The target is a bacterial Ubiquitin Mut7-C domain-containing protein.

Target sequence: MALRLMLAATLRRYIPGYNGETGYEVSVEQASTVRDLCRQLRVPEKEVKLIMIDGVAAGWDSILTGNERVALFPPIGGG

Starting nanobody, numbered sequentially along the chain: EVQLVESGGGLVKPGGSLRLSCAASGFTDSNYPMAWFRQAPGKEREFVSAILRKGLKLYADSVKGRFTISRDNAKNSLYLQMNSLRAEDTAVYYCAAEQNPYYSPFTEEGWAYWGQGTLVTVSS

In silico complex, binder last:
């Protein structure tokens, strides 16, 4: 099972080798939250403004089972 | 004291396979994150693969589909099955354990403990 992590703008710097077209695939064996995923990858929560799961707005405590498309967006910063 | 000992390196032809092992000791439980890095001559140590908490598995794009990371918690051992080897996979492969709380798992600084390395040479 593979979760697809899609990162917008400056968030991509936290995943070396991030592919702008396909994102980054992560294998997830146990249920976890978006928060836990980001903590383990060292993606800072304060730099993420919006979370989308399979095209639907979601939260930090949303449960991931390993087949989702998770998109993270930073704050709007004009730059 | 914490120790990580890699083994399984050697000389292999392109297209071949090797299985690396990393024996860990001195840890108080078996749930700590572990990773493989490699260093080719003249290059910095680069991320290859990791198993993080809750079985989260990561691979560098260059090895996806060819390398498989696994672990045996009962033996405190980490493995890297390397298939379809290429000349550019030639490097010293290092085992690492325990994530540093402030650094990316994709970087050398992201890991607290390191083994001595095992040499993998892919050559005709």
């Amino acid at each position: 099972m593979a979760l697809r992590l899609m990162l917008a703008a400056t968030l991509r710097r936290y995943i070396p080798g991030y592919n702008g077209e396909t994102g980054y695939e992560v294998s997830v064996e146990q249920a976890s939250t978006v928060r836990d995923l980001c903590r383990q990858l060292r993606v800072p929560e304060k730099e993420v403004k919006l979370i989308m799961i399979d095209g639907v707005a979601a939260g930090w405590d949303s449960i991931l089972t390993g087949n989702e498309r998770v998109a993270l967006f930073p704050p709007i910063g004009g730059g | 004291e914490v120790q990580l000992v890699e083994s399984g390196g050697g000389l292999v032809k392109p297209g071949g396979s090797l299985r690396l092992s990393c024996a860990a000791s001195g840890f108080t439980d078996s749930n700590y994150p572990m990773a493989w890095f490699r260093q080719a001559p003249g290059k910095e140590r680069e991320f290859v693969s990791a198993i993080l908490r809750k079985g989260l598995k990561l691979y560098a794009d260059s090895v996806k589909g060819r390398f498989t990371i696994s672990r045996d918690n009962a033996k405190n051992s980490l493995y890297l099955q390397m298939n379809s080897l290429r000349a550019e996979d030639t490097a010293v492969y290092y085992c690492a354990a325990e994530q540093n709380p402030y650094y990316s798992p994709f970087t050398e600084e992201g890991w607290a403990y390191w083994g001595q390395g095992t040499l993998v040479t892919v050559s005709s």

All structures and binding effects here are computed rather than measured, and they may be mistaken.

The first candidate combines Q99G and S104N in CDR3, and predicted binding is reduced. In the starting binder, Gln99 hydrogen-bonds to the backbone of target Gln40 and rests against target Arg42, while Ser104 only grazes target Tyr14 and Arg42. The candidate has no reliable pose. Losing the glutamine side chain is a plausible cause, though the two substitutions are not separated.

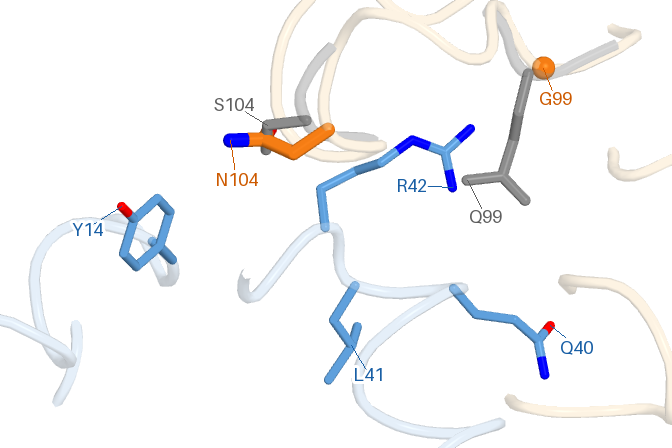
Q99G and S104N near target Tyr14, Gln40 and Arg42, with old side chains gray, new ones orange and target residues blue. Here and below, any dashes link polar atoms that lie close in one sampled model; the text follows the consensus of the predictions, so the two can differ.

With F106E in CDR3 of the starting design, predicted affinity falls. Binder Phe106 lies against a hydrophobic patch formed by target Ile15, Pro16, Tyr24 and Leu41. The glutamate version cannot be placed with confidence, which suggests that in this background a carboxylate does not make up for the lost ring.

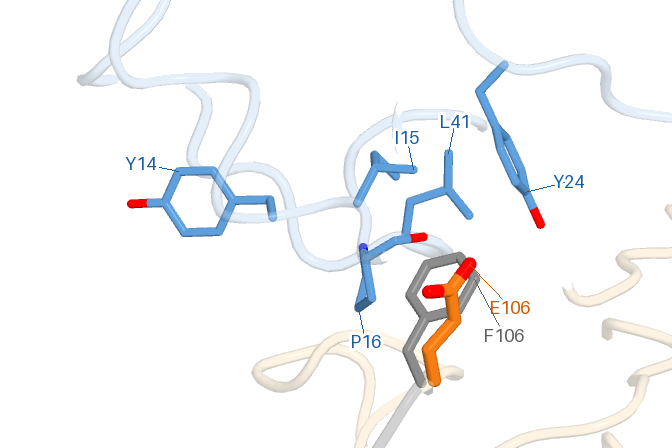
F106E overlaid on the earlier pose, with target Ile15, Pro16, Tyr24 and Leu41.

R53N and K54A, both in CDR2, together reduce predicted binding. Binder Arg53 makes a backbone hydrogen bond to target Gln40, and Lys54 leans on target Gln30. No dependable pose emerges. Removing positive charge near target Glu29 and Asp36 may be the cost.

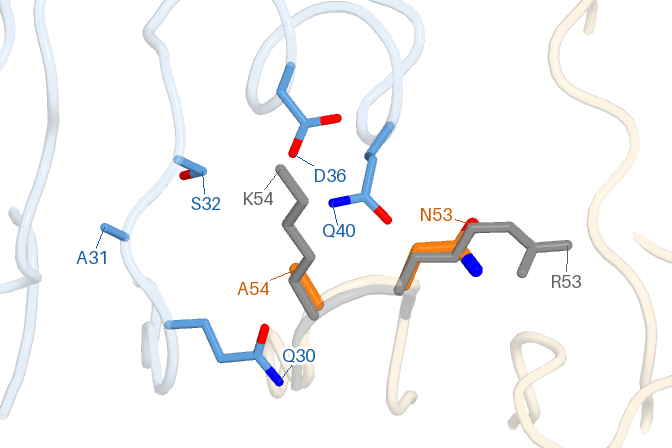
R53N and K54A overlaid on the earlier pose, with target Gln30, Asp36 and Gln40.

L52R in CDR2 lowers predicted affinity. Binder Leu52 sits against target Gln40, and with arginine there the binding mode is uncertain. A long cationic side chain may fit poorly so near target Arg39 and Arg42.

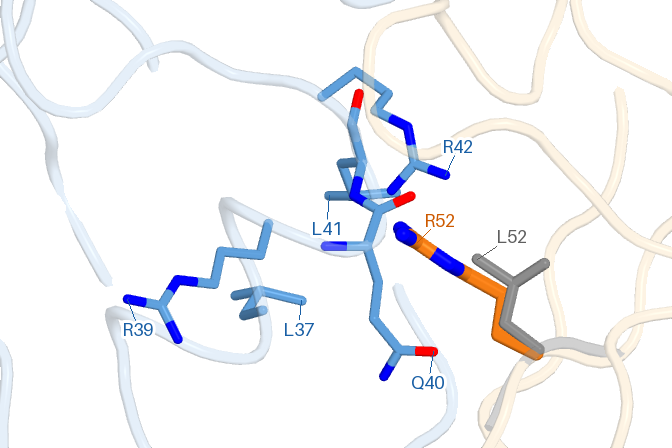
L52R overlaid on the earlier pose, with target Arg39, Gln40 and Arg42.

For Y103I in CDR3, predicted binding is reduced, and the starting design remains the incumbent. Binder Tyr103 hydrogen-bonds to target Arg42 through its backbone. Isoleucine could do the same, so the contacts do not explain why this candidate lacks a settled pose.

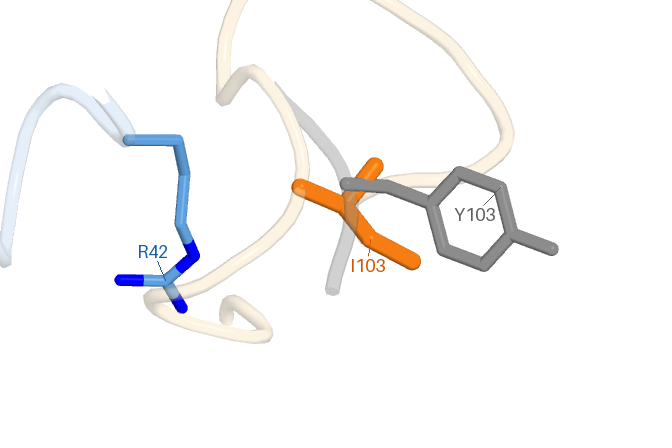
Y103I overlaid on the earlier pose, beside target Arg42.

The next candidate pairs L56M in CDR2 with Y102D in CDR3, and predicted binding is improved. Binder Leu56 contacts target Val26, Val28, Leu37 and Gln40, and the more flexible methionine keeps these apart from Val28. Position 102 only brushes target Arg42, whether as tyrosine or aspartate. Elsewhere, binder Lys54 gains a salt bridge to target Asp36, and framework Lys64 comes against target Glu25. The interface seems to settle a little differently, though this comparison cannot credit either substitution alone. Both are carried into the new incumbent.

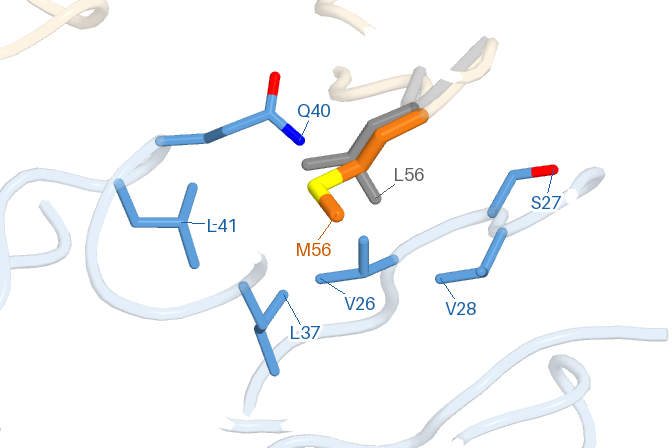
L56M among target Val26, Val28, Leu37 and Gln40.

When L52Y and K54Q are added in CDR2, predicted affinity falls sharply. The incumbent's Leu52 meets target Gln40, while its Lys54 touches target Gln30 and pairs with Asp36. The candidate has no trustworthy placement. Glutamine cannot form that salt bridge and tyrosine may crowd the site, so either could contribute.

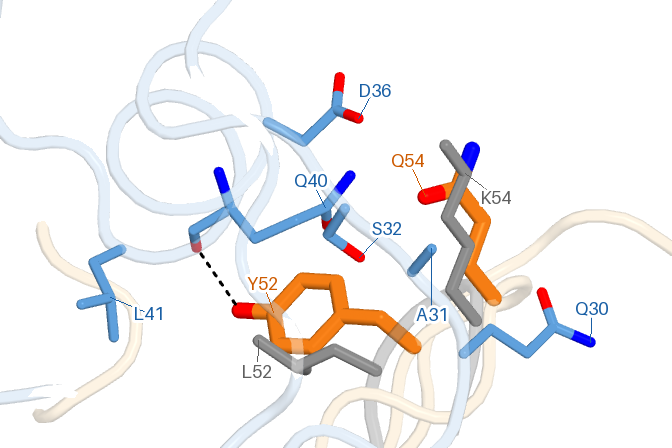
L52Y and K54Q near target Gln30, Asp36 and Gln40.

Y59H in CDR2 with F106V in CDR3 greatly reduces predicted binding. Binder Tyr59 makes a backbone hydrogen bond to target Tyr24, which also belongs to the patch beneath binder Phe106. No firm pose results. Valine may be too short to reach across that patch, although the histidine could share responsibility.

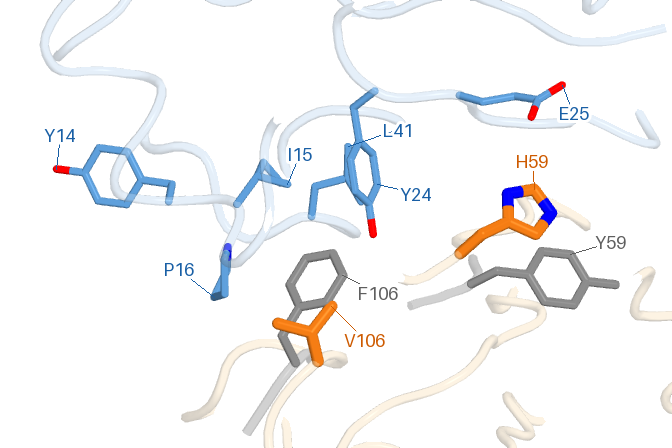
Y59H and F106V near target Ile15, Pro16, Tyr24 and Glu25.

With M56D and L58I in CDR2, predicted affinity falls steeply. Binder Met56 covers target Val26, Leu37 and Gln40, and Leu58 covers target Tyr24, Val26 and Leu41. The candidate's position is unresolved. Burying an aspartate on this mostly nonpolar surface is probably costly, and isoleucine's branch near the backbone may also disturb the fit.

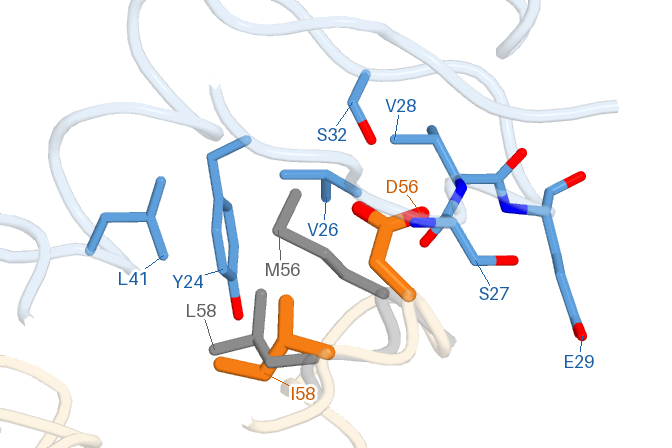
M56D and L58I overlaid on the earlier pose, with target Tyr24, Val26, Val28 and Leu41.

Combining N100Q and F106V in CDR3 leaves predicted binding much reduced. Binder Asn100 bonds to target Arg42 through its backbone, which glutamine could in principle preserve, whereas valine removes the ring lying on the target patch around Pro16 and Tyr24. Again there is no reliable pose. Suspicion falls on Val106, but neither candidate containing it isolates it.

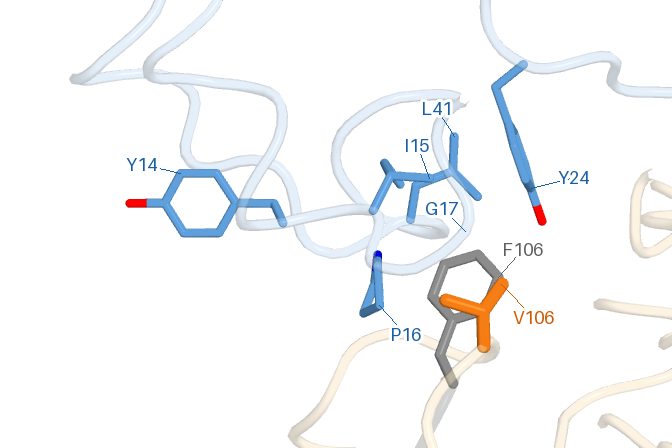
F106V facing target Ile15, Pro16, Tyr24 and Leu41.

L58Y in CDR2 and P101D in CDR3 bring a large fall in predicted affinity. Binder Leu58 fits against target Tyr24, Val26 and Leu41, and the backbone of binder Pro101 hydrogen-bonds to target Arg42. The modelled complex becomes uncertain. Tyrosine may be too bulky for the leucine's place, and aspartate may alter the loop.

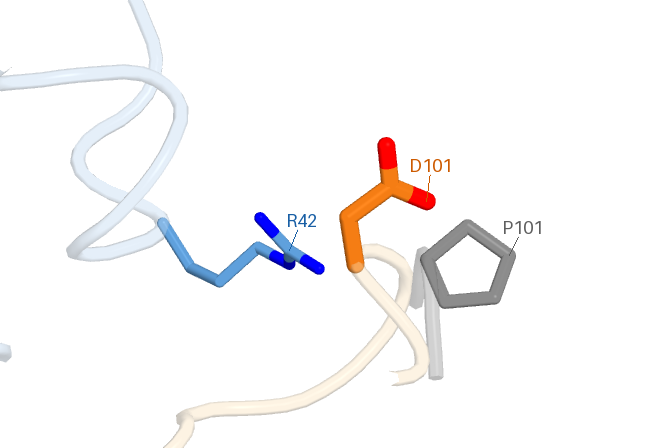
P101D overlaid on the earlier pose, beside target Arg42.

Under M56L in CDR2 plus P101Y in CDR3, predicted binding is strongly reduced. The substitutions affect the binder's packing against target Val26, Leu37 and Gln40 and the site of a backbone bond to target Arg42. No credible pose remains. Leucine is accommodated in the starting design, so the bulky tyrosine may account for part of the loss.

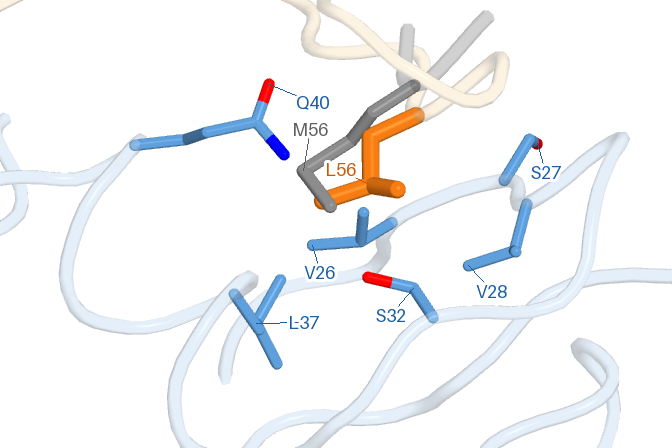
M56L near target Val26, Val28, Leu37 and Gln40.

K54T alone, in CDR2, makes predicted affinity fall sharply. Binder Lys54 lies along target Gln30 and reaches Asp36 with its charged tip. Threonine is short and neutral, and the candidate cannot be docked with confidence. The loss is traceable to this position, most likely to the missing salt bridge.

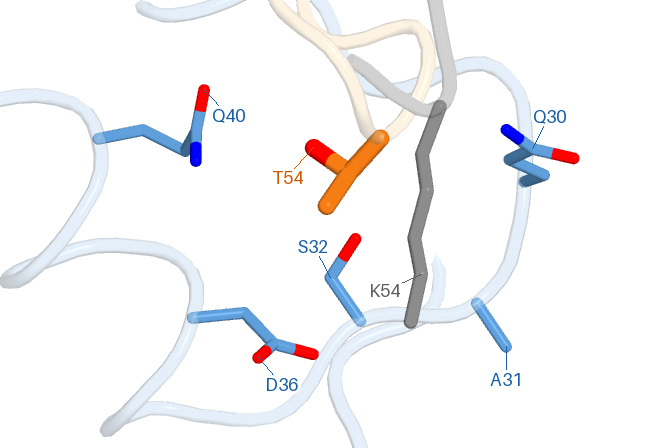
K54T near target Gln30, Ser32 and Asp36.

With G55R in CDR2, predicted binding is greatly improved. Binder Gly55 has no side chain and scarcely reaches target Ser27 and Glu29. Arginine spans the gap and forms a salt bridge with Glu29, an acid that binder Lys57 also engages. The new charge pair apparently outweighs the loss of contact between binder Lys64 and target Glu25. Arg55 joins Met56 and Asp102 in the incumbent.

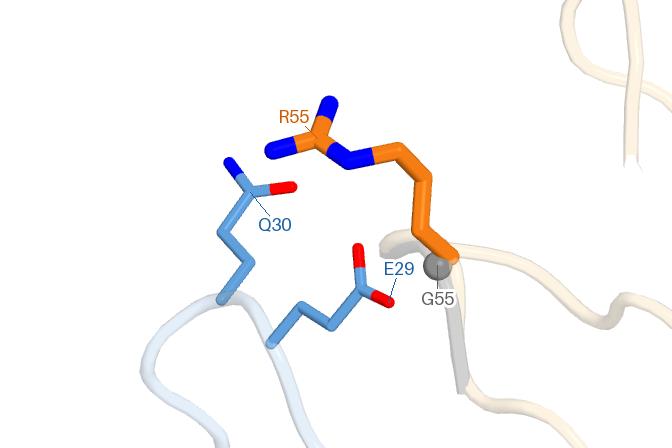
G55R beside target Glu29 and Gln30.

P101R in CDR3 leaves predicted binding essentially unchanged. In this incumbent, Pro101 makes only glancing contact with target Arg42, and arginine does no more. Binder Tyr103 loses its backbone hydrogen bond to Arg42 at little apparent cost. The incumbent keeps its proline.

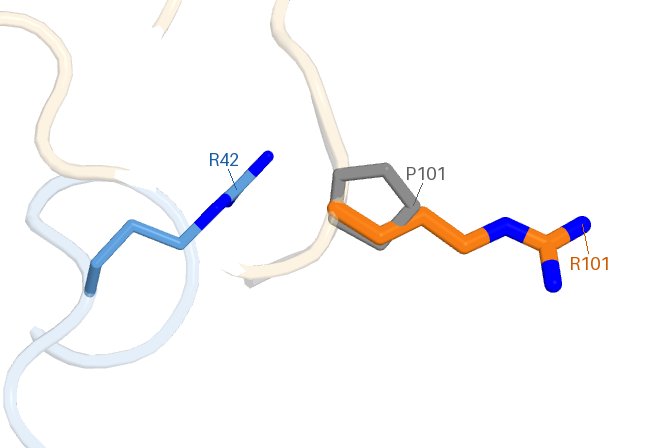
P101R beside target Arg42.

N100E and F106E go into CDR3 together, and predicted affinity rises. Binder Glu100 retains the backbone hydrogen bond to target Arg42. Glu106 gives up the ring's contacts with target Ile15 and Leu41 but still lies against Pro16 and Tyr24, and it now hydrogen-bonds to Tyr24 and the backbone of target Gly17.

Contacts also shift elsewhere. Binder Lys64 meets target Glu25 and forms a salt bridge, binder Lys57 moves its packing from target Ser27 to Glu29, and binder Tyr59 and Tyr103 lose their backbone bonds to the target. Since F106E alone reduces predicted binding in the starting design, its effect seems to depend on context, perhaps on Glu100 or on a better anchored CDR2. Both substitutions are carried forward.

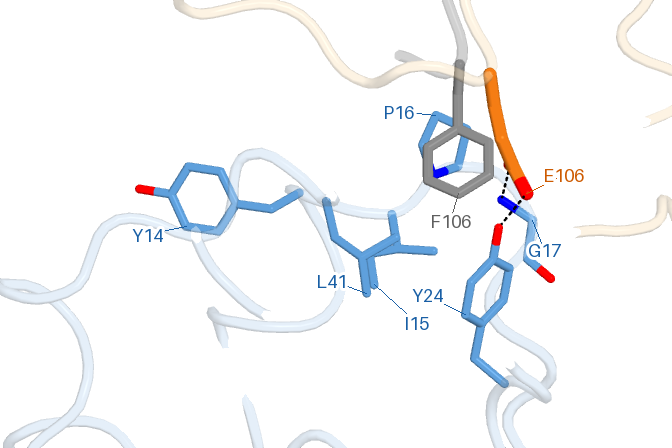
F106E among target Pro16, Gly17, Tyr24 and Leu41.

M56L, this time on its own, reduces predicted binding. Methionine and leucine at this CDR2 position both contact target Val26, Val28, Leu37 and Gln40, but with leucine the salt bridge from binder Lys54 to target Asp36 disappears. That bridge first appears in the candidate introducing Met56, so methionine may let the loop sit where the lysine can reach. The incumbent retains Met56.

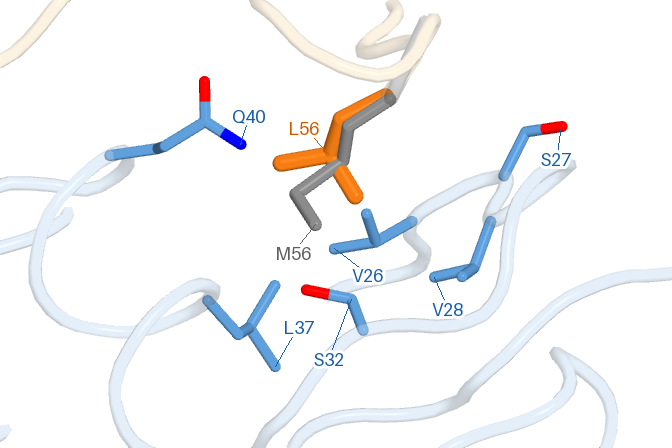
M56L against target Val26, Val28, Leu37 and Gln40.

The best design overall carries G55R, L56M, N100E, Y102D and F106E. Its predicted binding is greatly improved over the start, and its interface is modelled with confidence.

Final sequence: EVQLVESGGGLVKPGGSLRLSCAASGFTDSNYPMAWFRQAPGKEREFVSAILRKRMKLYADSVKGRFTISRDNAKNSLYLQMNSLRAEDTAVYYCAAEQEPDYSPETEEGWAYWGQGTLVTVSS

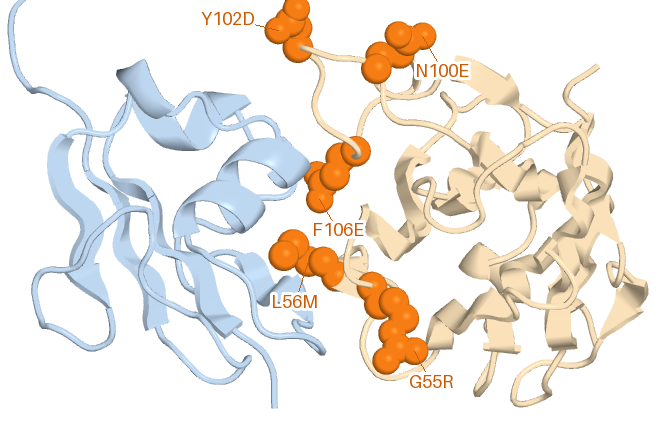
The whole final complex, with the target pale blue, the binder pale orange and side chains that differ from the start as orange spheres.

The predictions favor a binder whose CDR2 combines positive charge with hydrophobic packing. Binder Lys54 pairs with target Asp36, Arg55 and Lys57 pair with target Glu29, and framework Lys64 pairs with target Glu25. The target surface of Tyr24, Val26, Val28, Leu37 and Leu41 suits nonpolar side chains at binder positions 56 and 58, with methionine preferred to leucine at 56 and leucine retained at 58. Hydrogen bonds involving the backbone tie binder Lys57 to target Ser27, Arg53 and Gln99 to target Gln40, and Glu100 to target Arg42. At binder position 106, phenylalanine serves against target Pro16 and Tyr24, while a hydrogen-bonding glutamate is favored only in the design that also has Glu100 and the earlier gains.

The clearest things to avoid are a short neutral residue at binder position 54, arginine at 52 and isoleucine at 103. On the weaker evidence of paired substitutions, the predictions also disfavor aspartate at 56, tyrosine at 52 or 58, glycine at 99 and valine at 106.